# Side-chain swaps in a nanobody against a Lysinibacillus tetratricopeptide repeat protein

Target, a tetratricopeptide repeat protein from Lysinibacillus: MKNKAIDTMISGLKEPLTDLEKSSAFIYIGQLYVDLKEYNKASEYFHKGLKIVEHQEFYFSPNFSKIIKIFIKNEELEKATYWLENFKRRIPFDKKFSKTR

Starting nanobody, numbered sequentially along the chain: QVQLQESGGGTVQPGGSLKLSCSAAPEIVKRYYAMGWFRQAPGQEREFVAGISLSDGSTYYADSVKGRFTISRDNAMNAVYLQMNSVKAEDTAVYYCAAGADIFLIRRRSLLDYWGQGTQVTVSS

Co-folded model of the target and the binder:
């Protein structure tokens, strides 16, 4: 079931998508890999998704704290720090980013 | 197992109003932060109508329904609604509820895994 959802997402990524749509799809794939306990793949997809939009405005997602926890679980502390600082810079745009830890 | 359940379809006269409902199983709202509506007329592809974020209530509409349709949510009931006003013959379709990871993905039919069974809306004079 989760592998089928991943295949669906990867196939959909072949379509022309906006950066925000692409980012959301990668982050969702990352979450599916968390469910499969494939934490290295989850981390890879989370980072790829966030990199696509790292210099663009986007609204807070409840998933961002979960993403940080996965980077920490994977002992990727530089990645965790990088994205936490990126999210902090977005607080003036969307106050909910203050909830990310 | 029914994950998304639509209701409220039926026949309505041009210029009339109709309200569709979609209830979501608890498992859906734990992971999926957007819900929305698509529609499919005979011989056509399923097209996006409206979407709403379950986290902050922001909405998005297809241009063809802007100003006429309103999407809303009831988080306590795990439900979303589509208020259809000033309906036209072109609105005749099967309307499907869908769930997506966020407001950006809810627009993209090919990136959605969870769909309701559909409810028929027929606009006839």
């Amino acid at each position: 079931m989760k592998n089928k959802a991943i295949d669906t997402m990867i196939s959909g990524l072949k379509e022309p998508l906006t950066d925000l749509e692409k980012s959301s799809a990668f982050i969702y794939i990352g979450q599916l890999y968390v469910d499969l306990k494939e934490y290295n793949k989850a981390s890879e997809y989370f980072h790829k998704g966030l990199k696509i939009v790292e210099h663009q405005e986007f609204y807070f997602s409840p998933n961002f704290s979960k993403i940080i926890k996965i980077f920490i679980k994977n002992e990727e502390l530089e990645k965790a720090t990088y994205w936490l600082e990126n999210f902090k810079r977005r607080i003036p745009f969307d106050k909910k980013f203050s909830k990310t830890r | 197992q029914v994950q998304l359940q639509e209701s409220g379809g039926g026949t309505v006269q041009p210029g009339g109003s109709l309200k569709l409902s979609c209830s979501a199983a608890p498992e859906i709202v734990k992971r999926y932060y957007a819900m929305g509506w698509f529609r499919q007329a005979p011989g056509q592809e399923r097209e996006f109508v409206a979407g709403i974020s379950l986290s902050d209530g922001s909405t998005y509409y297809a241009d063809s329904v802007k100003g006429r349709f309103t999407i809303s949510r009831d988080n306590a009931m795990n439900a979303v609604y589509l208020q259809m006003n000033s309906v036209k013959a072109e609105d005749t379709a099967v309307y499907y509820c869908a769930a997506g990871a966020d407001i950006f993905l809810i627009r993209r039919r090919s990136l959605l895994d969870y769909w309701g069974q559909g409810t028929q809306v027929t606009v006839s004079s």

All structures and outcomes here are computed by a prediction model, not measured, so real binding may differ.

## 1. Y32M/L111G

For Y32M/L111G, predicted binding deteriorates relative to the starting design, which is kept. The binder trades a CDR1 aromatic ring for flexible methionine and loses a hydrophobic side chain in CDR3. Neither design has a reliable placement on the target, so contacts cannot explain the drop.

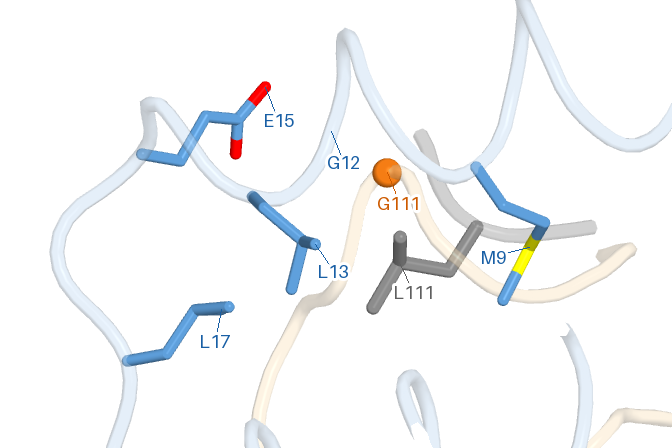
The L111G swap with target M9, G12, L13, E15 and L17; close-ups show the old side chain in gray, the new one in orange and target residues in blue. Dashes in these pictures mark polar contacts in a single prediction; the text follows the consensus of the predictions, so the two can differ.

## 2. L105R/S110R

With L105R/S110R, the modelled interaction is undermined, and the swaps are dropped. Both put a long, positively charged side chain into CDR3, replacing a hydrophobic leucine and a small serine. The binding position remains uncertain, so any partners for these charges are unknown.

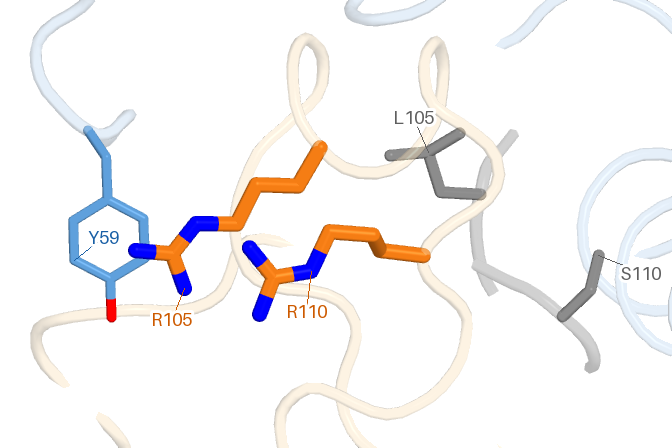
S110R and L105R with target Y59, the old binder superimposed on the new pose.

## 3. D102L/F104Y/L105F

With D102L/F104Y/L105F, the binder is expected to grip the target less well, so the starting design stays. CDR3 loses a negative charge at 102, gains a hydroxyl at 104 and takes a bulkier ring at 105. No dependable complex emerges to show which swap is costly.

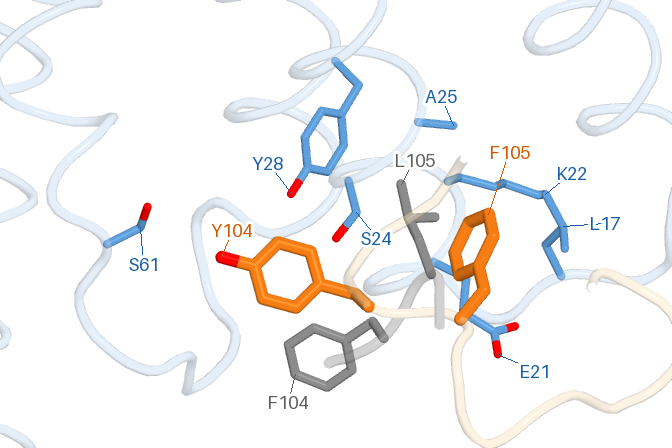
L105F and F104Y with target residues including E21, S24, A25 and Y28.

## 4. R31G/Y32N/S55V

The R31G/Y32N/S55V mutant is predicted to bind on par with the starting design and is not adopted. CDR1 gives up a charge and a ring, while CDR2 gains a small hydrophobic group. A tie between two uncertainly placed designs says little about whether these residues could be useful.

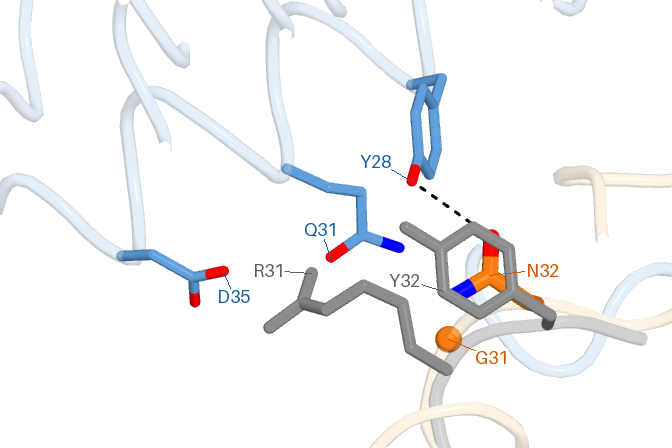
Y32N and R31G with target Y28, Q31 and D35.

## 5. Y32F/R108I/L111R

For Y32F/R108I/L111R, computed binding declines, and the mutant is set aside. The binder loses a hydroxyl in CDR1, and its CDR3 in effect moves a positive charge from 108 to 111. With no trustworthy contacts before or after, the swaps can only be judged together.

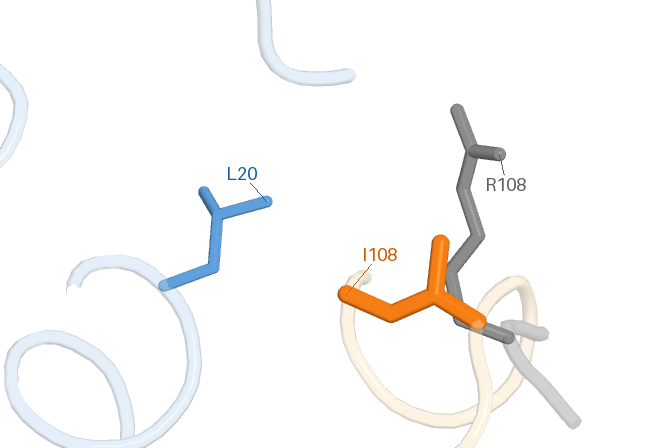
R108I with target L20, the old binder superimposed on the new pose.

## 6. Y33N/R108N/S110L

Y33N/R108N/S110L weakens the predicted interaction, leaving the starting design in place. Short, neutral asparagines replace a CDR1 ring and a CDR3 charge, and binder position 110 becomes hydrophobic. The model still cannot settle on a binding position, so the cause is unresolved.

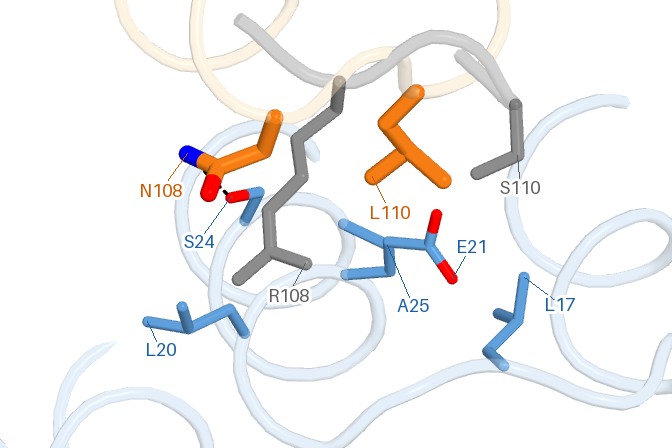
R108N and S110L with target L17, L20, E21, S24 and A25, the old binder superimposed on the new pose.

## 7. Y32F/S55N

With Y32F/S55N, the binder is predicted to grip better, and it becomes the best design so far. It now has a credible placement: F32 in CDR1 rests against Y28 on a target helix, and N55 in CDR2 meets target P62.

Phenylalanine keeps tyrosine's ring without the hydroxyl, which may suit a close fit against another aromatic residue. Neither swap is tested alone, however, and Y32F also appeared in the unsuccessful mutant 5, so the credit belongs to the pair.

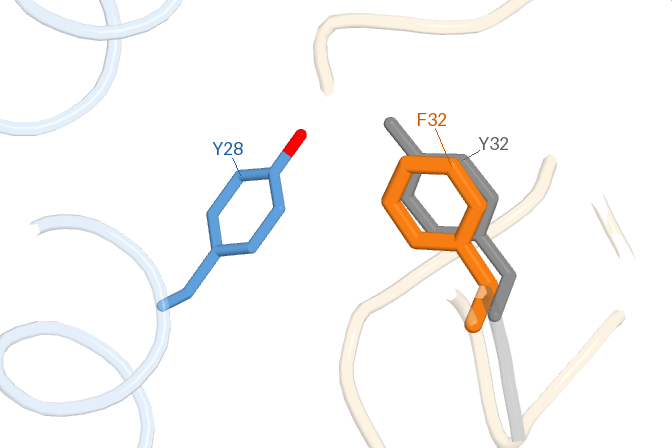
Y32F with target Y28.

## 8. A101W/R107H/L111Y

The A101W/R107H/L111Y mutant is expected to bind far more strongly and takes over as the best design so far. All of these swaps lie in CDR3. Binder A101 reached only target Y28, whereas the broad tryptophan ring spans I27, Y28, Q31 and N63. R107 had no lasting partner, but H107 lies against target E21 and hydrogen-bonds to it.

Binder L111 sat against target M9, G12 and L17. Y111 keeps M9 and G12, exchanges L17 for A25, and hydrogen-bonds to the backbone of M9 and L13. Glycine and alanine leave room on a helix surface, plausibly letting a ring lie close while its hydroxyl finds the main chain.

Elsewhere, binder Y33 loses a hydrogen bond to target K66, R108 no longer rests on target E21, and D113 leaves target A5. The new contacts appear to outweigh these losses, though each swap's share is unknown.

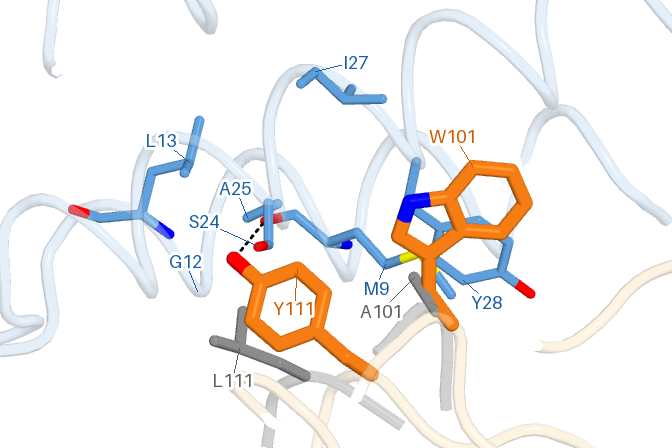
L111Y and A101W with target M9, G12, L13, S24, A25, I27 and Y28.

## 9. N55S/W101H

For N55S/W101H, predicted binding falls sharply against the best design so far, and the mutant is discarded. It loses its reliable placement altogether. Binder N55 only grazed target F60, P62 and K96, while W101 covered a broad patch around target Y28. The smaller, more polar histidine probably cannot cover that surface, although the return to serine at 55 may contribute.

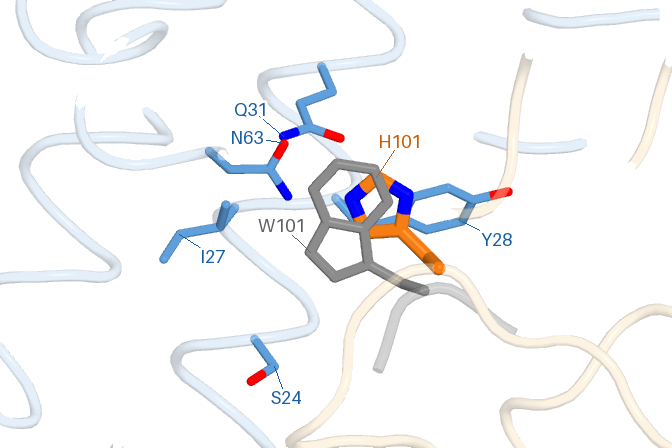
W101H with target S24, I27, Y28, Q31 and N63.

## 10. N55I/Y111P

With N55I/Y111P, the modelled interaction is severely undermined, so neither swap is kept. The binder no longer docks convincingly. Proline has neither the ring surface that Y111 laid against target M9, G12 and A25 nor its hydroxyl, and it restricts the CDR3 backbone. That seems a likelier cause than isoleucine at the lightly engaged position 55.

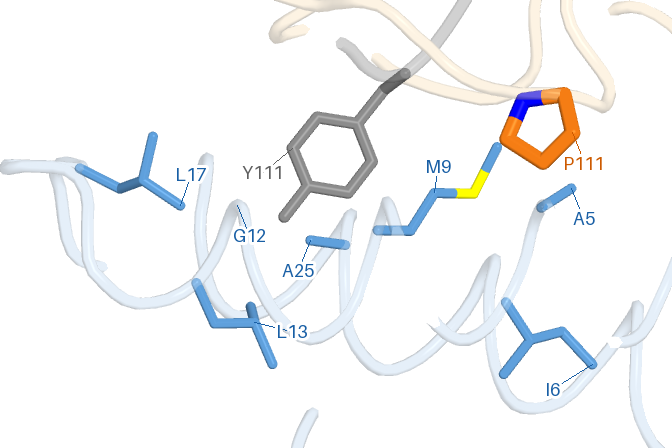
Y111P with target residues including M9, G12, L13 and A25, the mutant superimposed on the earlier design's pose.

## 11. N55V/F104L

With N55V/F104L, the predicted grip is about the same, and mutant 8 remains the best design so far. Binder V55 settles against target P62. In CDR3, F104 touched target L20 and E21, while the smaller leucine retains only L20, and binder H107 also stops resting against E21. Either these contacts with E21 matter little or the valine offsets their loss.

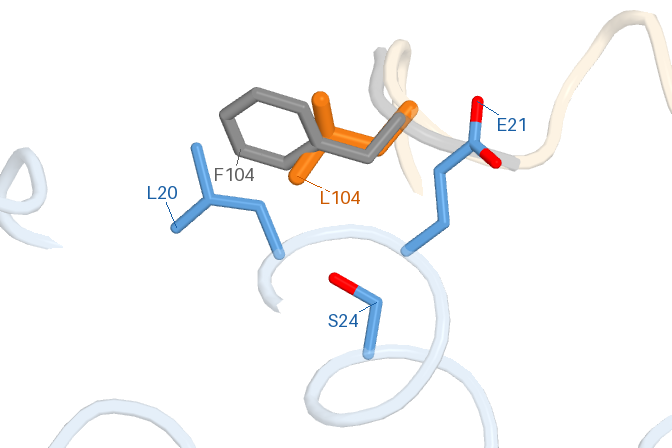
F104L with target L20, E21 and S24.

## 12. Y33S/N55Y

The Y33S/N55Y mutant should bind about as well as the best design so far, according to the model, and is not carried forward. Binder Y33 lay against target P62 and N63. Serine makes no lasting contact, but the new Y55 meets P62, so one ring may stand in for the other.

Binder D113 also gains a hydrogen bond to target Y28, while L105 loses touch with target E21 and R108 loses its salt bridge to target E15.

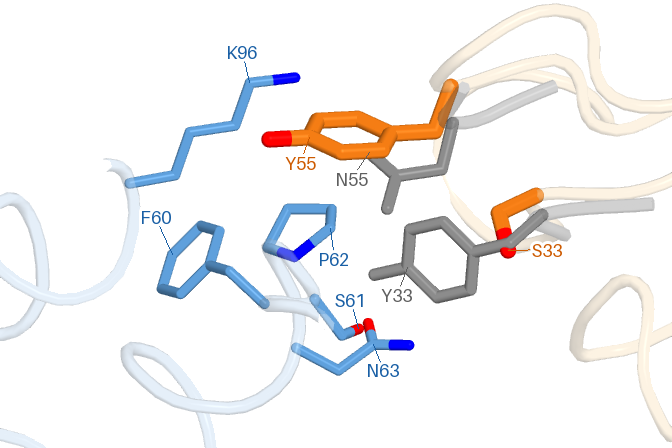
N55Y and Y33S with target F60, S61, P62, N63 and K96.

## 13. F104L/L105G

For F104L/L105G, computed binding deteriorates greatly, and the swaps are rejected. Binder L105 lay along target E21, S24 and A25, and the mutant has no dependable placement. Since F104L was tolerated in mutant 11, suspicion falls on the glycine, which removes that hydrophobic contact and may make CDR3 more flexible.

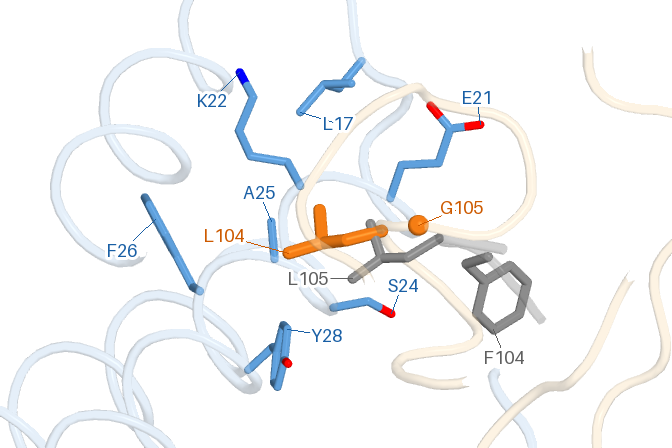
L105G and F104L with target residues including E21, S24 and A25, the mutant superimposed on the earlier design's pose.

## 14. Y33N/Y111I

Y33N/Y111I greatly weakens the predicted interaction and is not retained. Here the complex is still defined enough to read. Binder I111 touches target M9 and G12, but loses A25 and the hydrogen bonds to the target backbone. N33 leaves target P62 and only brushes N63, and an added contact between binder W101 and target S24 does not compensate.

Hydrophobic contact alone therefore seems insufficient at 111. Position 33 may share the blame, since no tyrosine at 55 covers P62 this time.

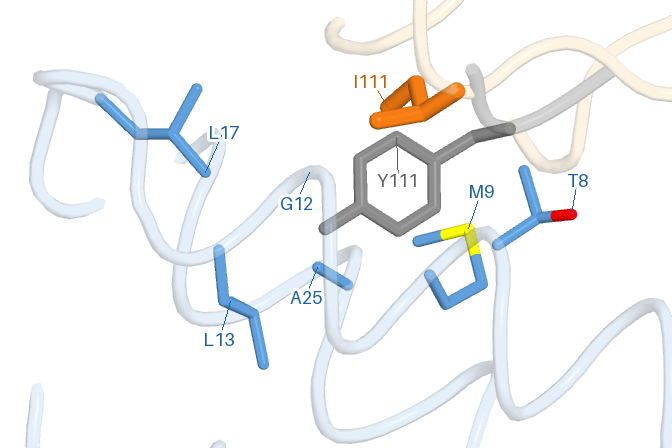
Y111I with target T8, M9, G12, L13, L17 and A25.

## 15. F104K/R108G

With F104K/R108G, the binder is expected to grip far worse, and the best design so far is unchanged. Binder R108 formed salt bridges with target E15 and E21, hydrogen-bonded to the backbone of P16 and leaned on L17. Glycine offers no side chain for this, while lysine at 104 puts a charge where a ring met hydrophobic target L20. Either swap could explain why the model can no longer place the binder.

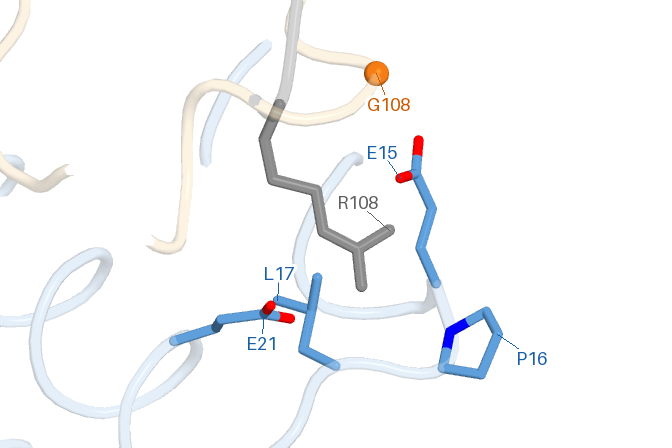
R108G with target E15, P16, L17 and E21, the mutant superimposed on the earlier design's pose.

## 16. F32L/L105Y

The F32L/L105Y mutant is predicted to bind much more weakly and is dropped. Its position on the target becomes uncertain. Leucine at 32 removes the ring that met target Y28, and tyrosine at 105 may be too large for the space against target E21, S24 and A25. This mutant cannot separate the two explanations.

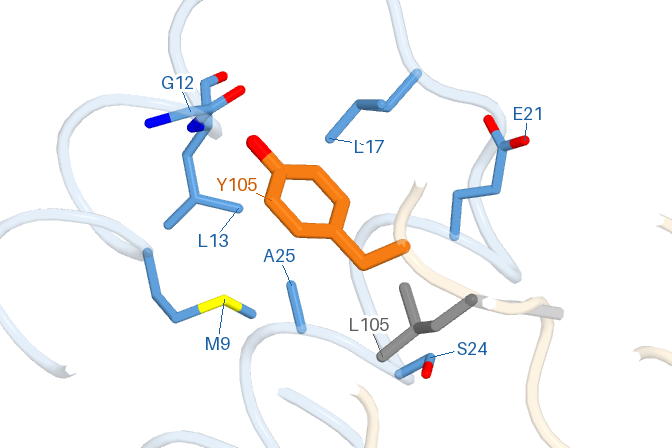
L105Y with target residues including L17, E21, S24 and A25.

## 17. F104L/L105F

For F104L/L105F, modelled binding drops steeply, so mutant 8 stays the best design so far. Again no reliable complex forms. The tolerance of F104L in mutant 11 points toward phenylalanine at 105. Together with the glycine and tyrosine results, this suggests that the target's S24 and A25 surface suits a medium-sized aliphatic side chain.

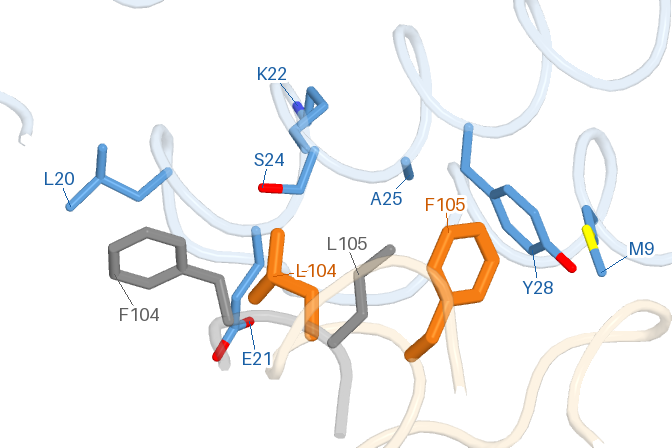
L105F and F104L with target residues including L20, E21, S24 and A25, the mutant superimposed on the earlier design's pose.

## 18. Y33L/S110T

With Y33L/S110T, the predicted interaction is reinforced, and this becomes the best design so far. Binder L33 gives up target N63 but keeps P62, whose nonpolar ring suits leucine. In CDR3, S110 only skimmed target M9 and E15, whereas threonine, with its extra methyl group, rests against target T8.

Binder Y111 adds a hydrogen bond to the backbone of target G12, and D113 now touches target M9 and hydrogen-bonds to Y28. Binder R108 loses its salt bridge to target E15. The pair may seat CDR3 more snugly, but neither swap is isolated.

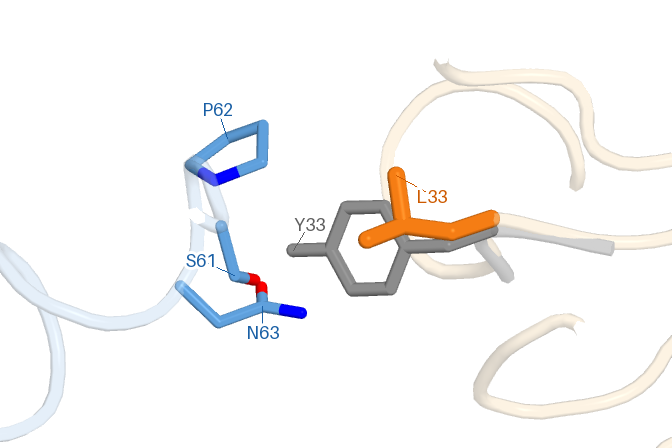
Y33L with target S61, P62 and N63.

## 19. L33Y/Y111K

With L33Y/Y111K, the computed grip is far worse, the placement becomes unreliable, and both swaps are discarded. Tyrosine at 33 was compatible with the interface of mutant 8, so lysine at 111 is the likelier cause. Its flexible, charged chain is probably a poor substitute for a ring that fits against target M9, G12 and A25 and hydrogen-bonds to the nearby backbone.

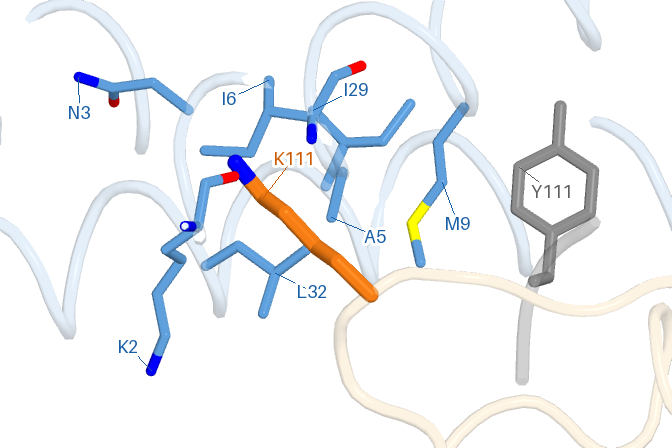
Y111K with target residues including A5, I6, M9, I29 and L32, the mutant superimposed on the earlier design's pose.

## What this target wants from a binder

The best design overall is mutant 18, which carries Y32F/Y33L/S55N/A101W/S110T/R107H/L111Y relative to the start. It has a confidently modelled interface and far better predicted binding than the starting design.

Final sequence: QVQLQESGGGTVQPGGSLKLSCSAAPEIVKRFLAMGWFRQAPGQEREFVAGISLNDGSTYYADSVKGRFTISRDNAMNAVYLQMNSVKAEDTAVYYCAAGWDIFLIHRRTYLDYWGQGTQVTVSS

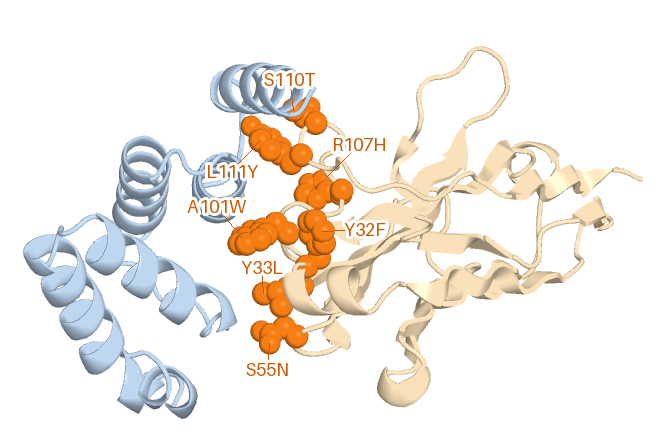
The whole final complex, with the target in pale blue, the binder in pale orange and side chains that differ from the start as orange spheres.

The predictions favor an interface carried mainly by CDR3, lying against the target's helices. They prefer tryptophan at binder position 101, across target I27, Y28, Q31 and N63, and leucine at 105, against E21, S24 and A25. At 111 they prefer tyrosine, which combines a close fit with hydrogen bonds to the backbone of target M9, G12 and L13. Position 104 seems to need a hydrophobic side chain for target L20, either phenylalanine or leucine.

Polar contacts surround this core in the final model. Binder H107 and R108 engage target E21, D102 hydrogen-bonds to target S24, D113 to target Y28, and R31 forms a salt bridge with target D35. The favored design also sets F32 against target Y28, L33 against P62 and T110 against T8. Position 55 appears more permissive, with valine and tyrosine each occurring in a tolerated mutant.

The predictions argue against histidine at 101, glycine or an aromatic ring at 105, proline, isoleucine or lysine at 111, and lysine at 104 combined with loss of R108. Each was tested alongside other swaps, so these cautions are inferences, best supported at 105 and 111, where several different replacements point the same way.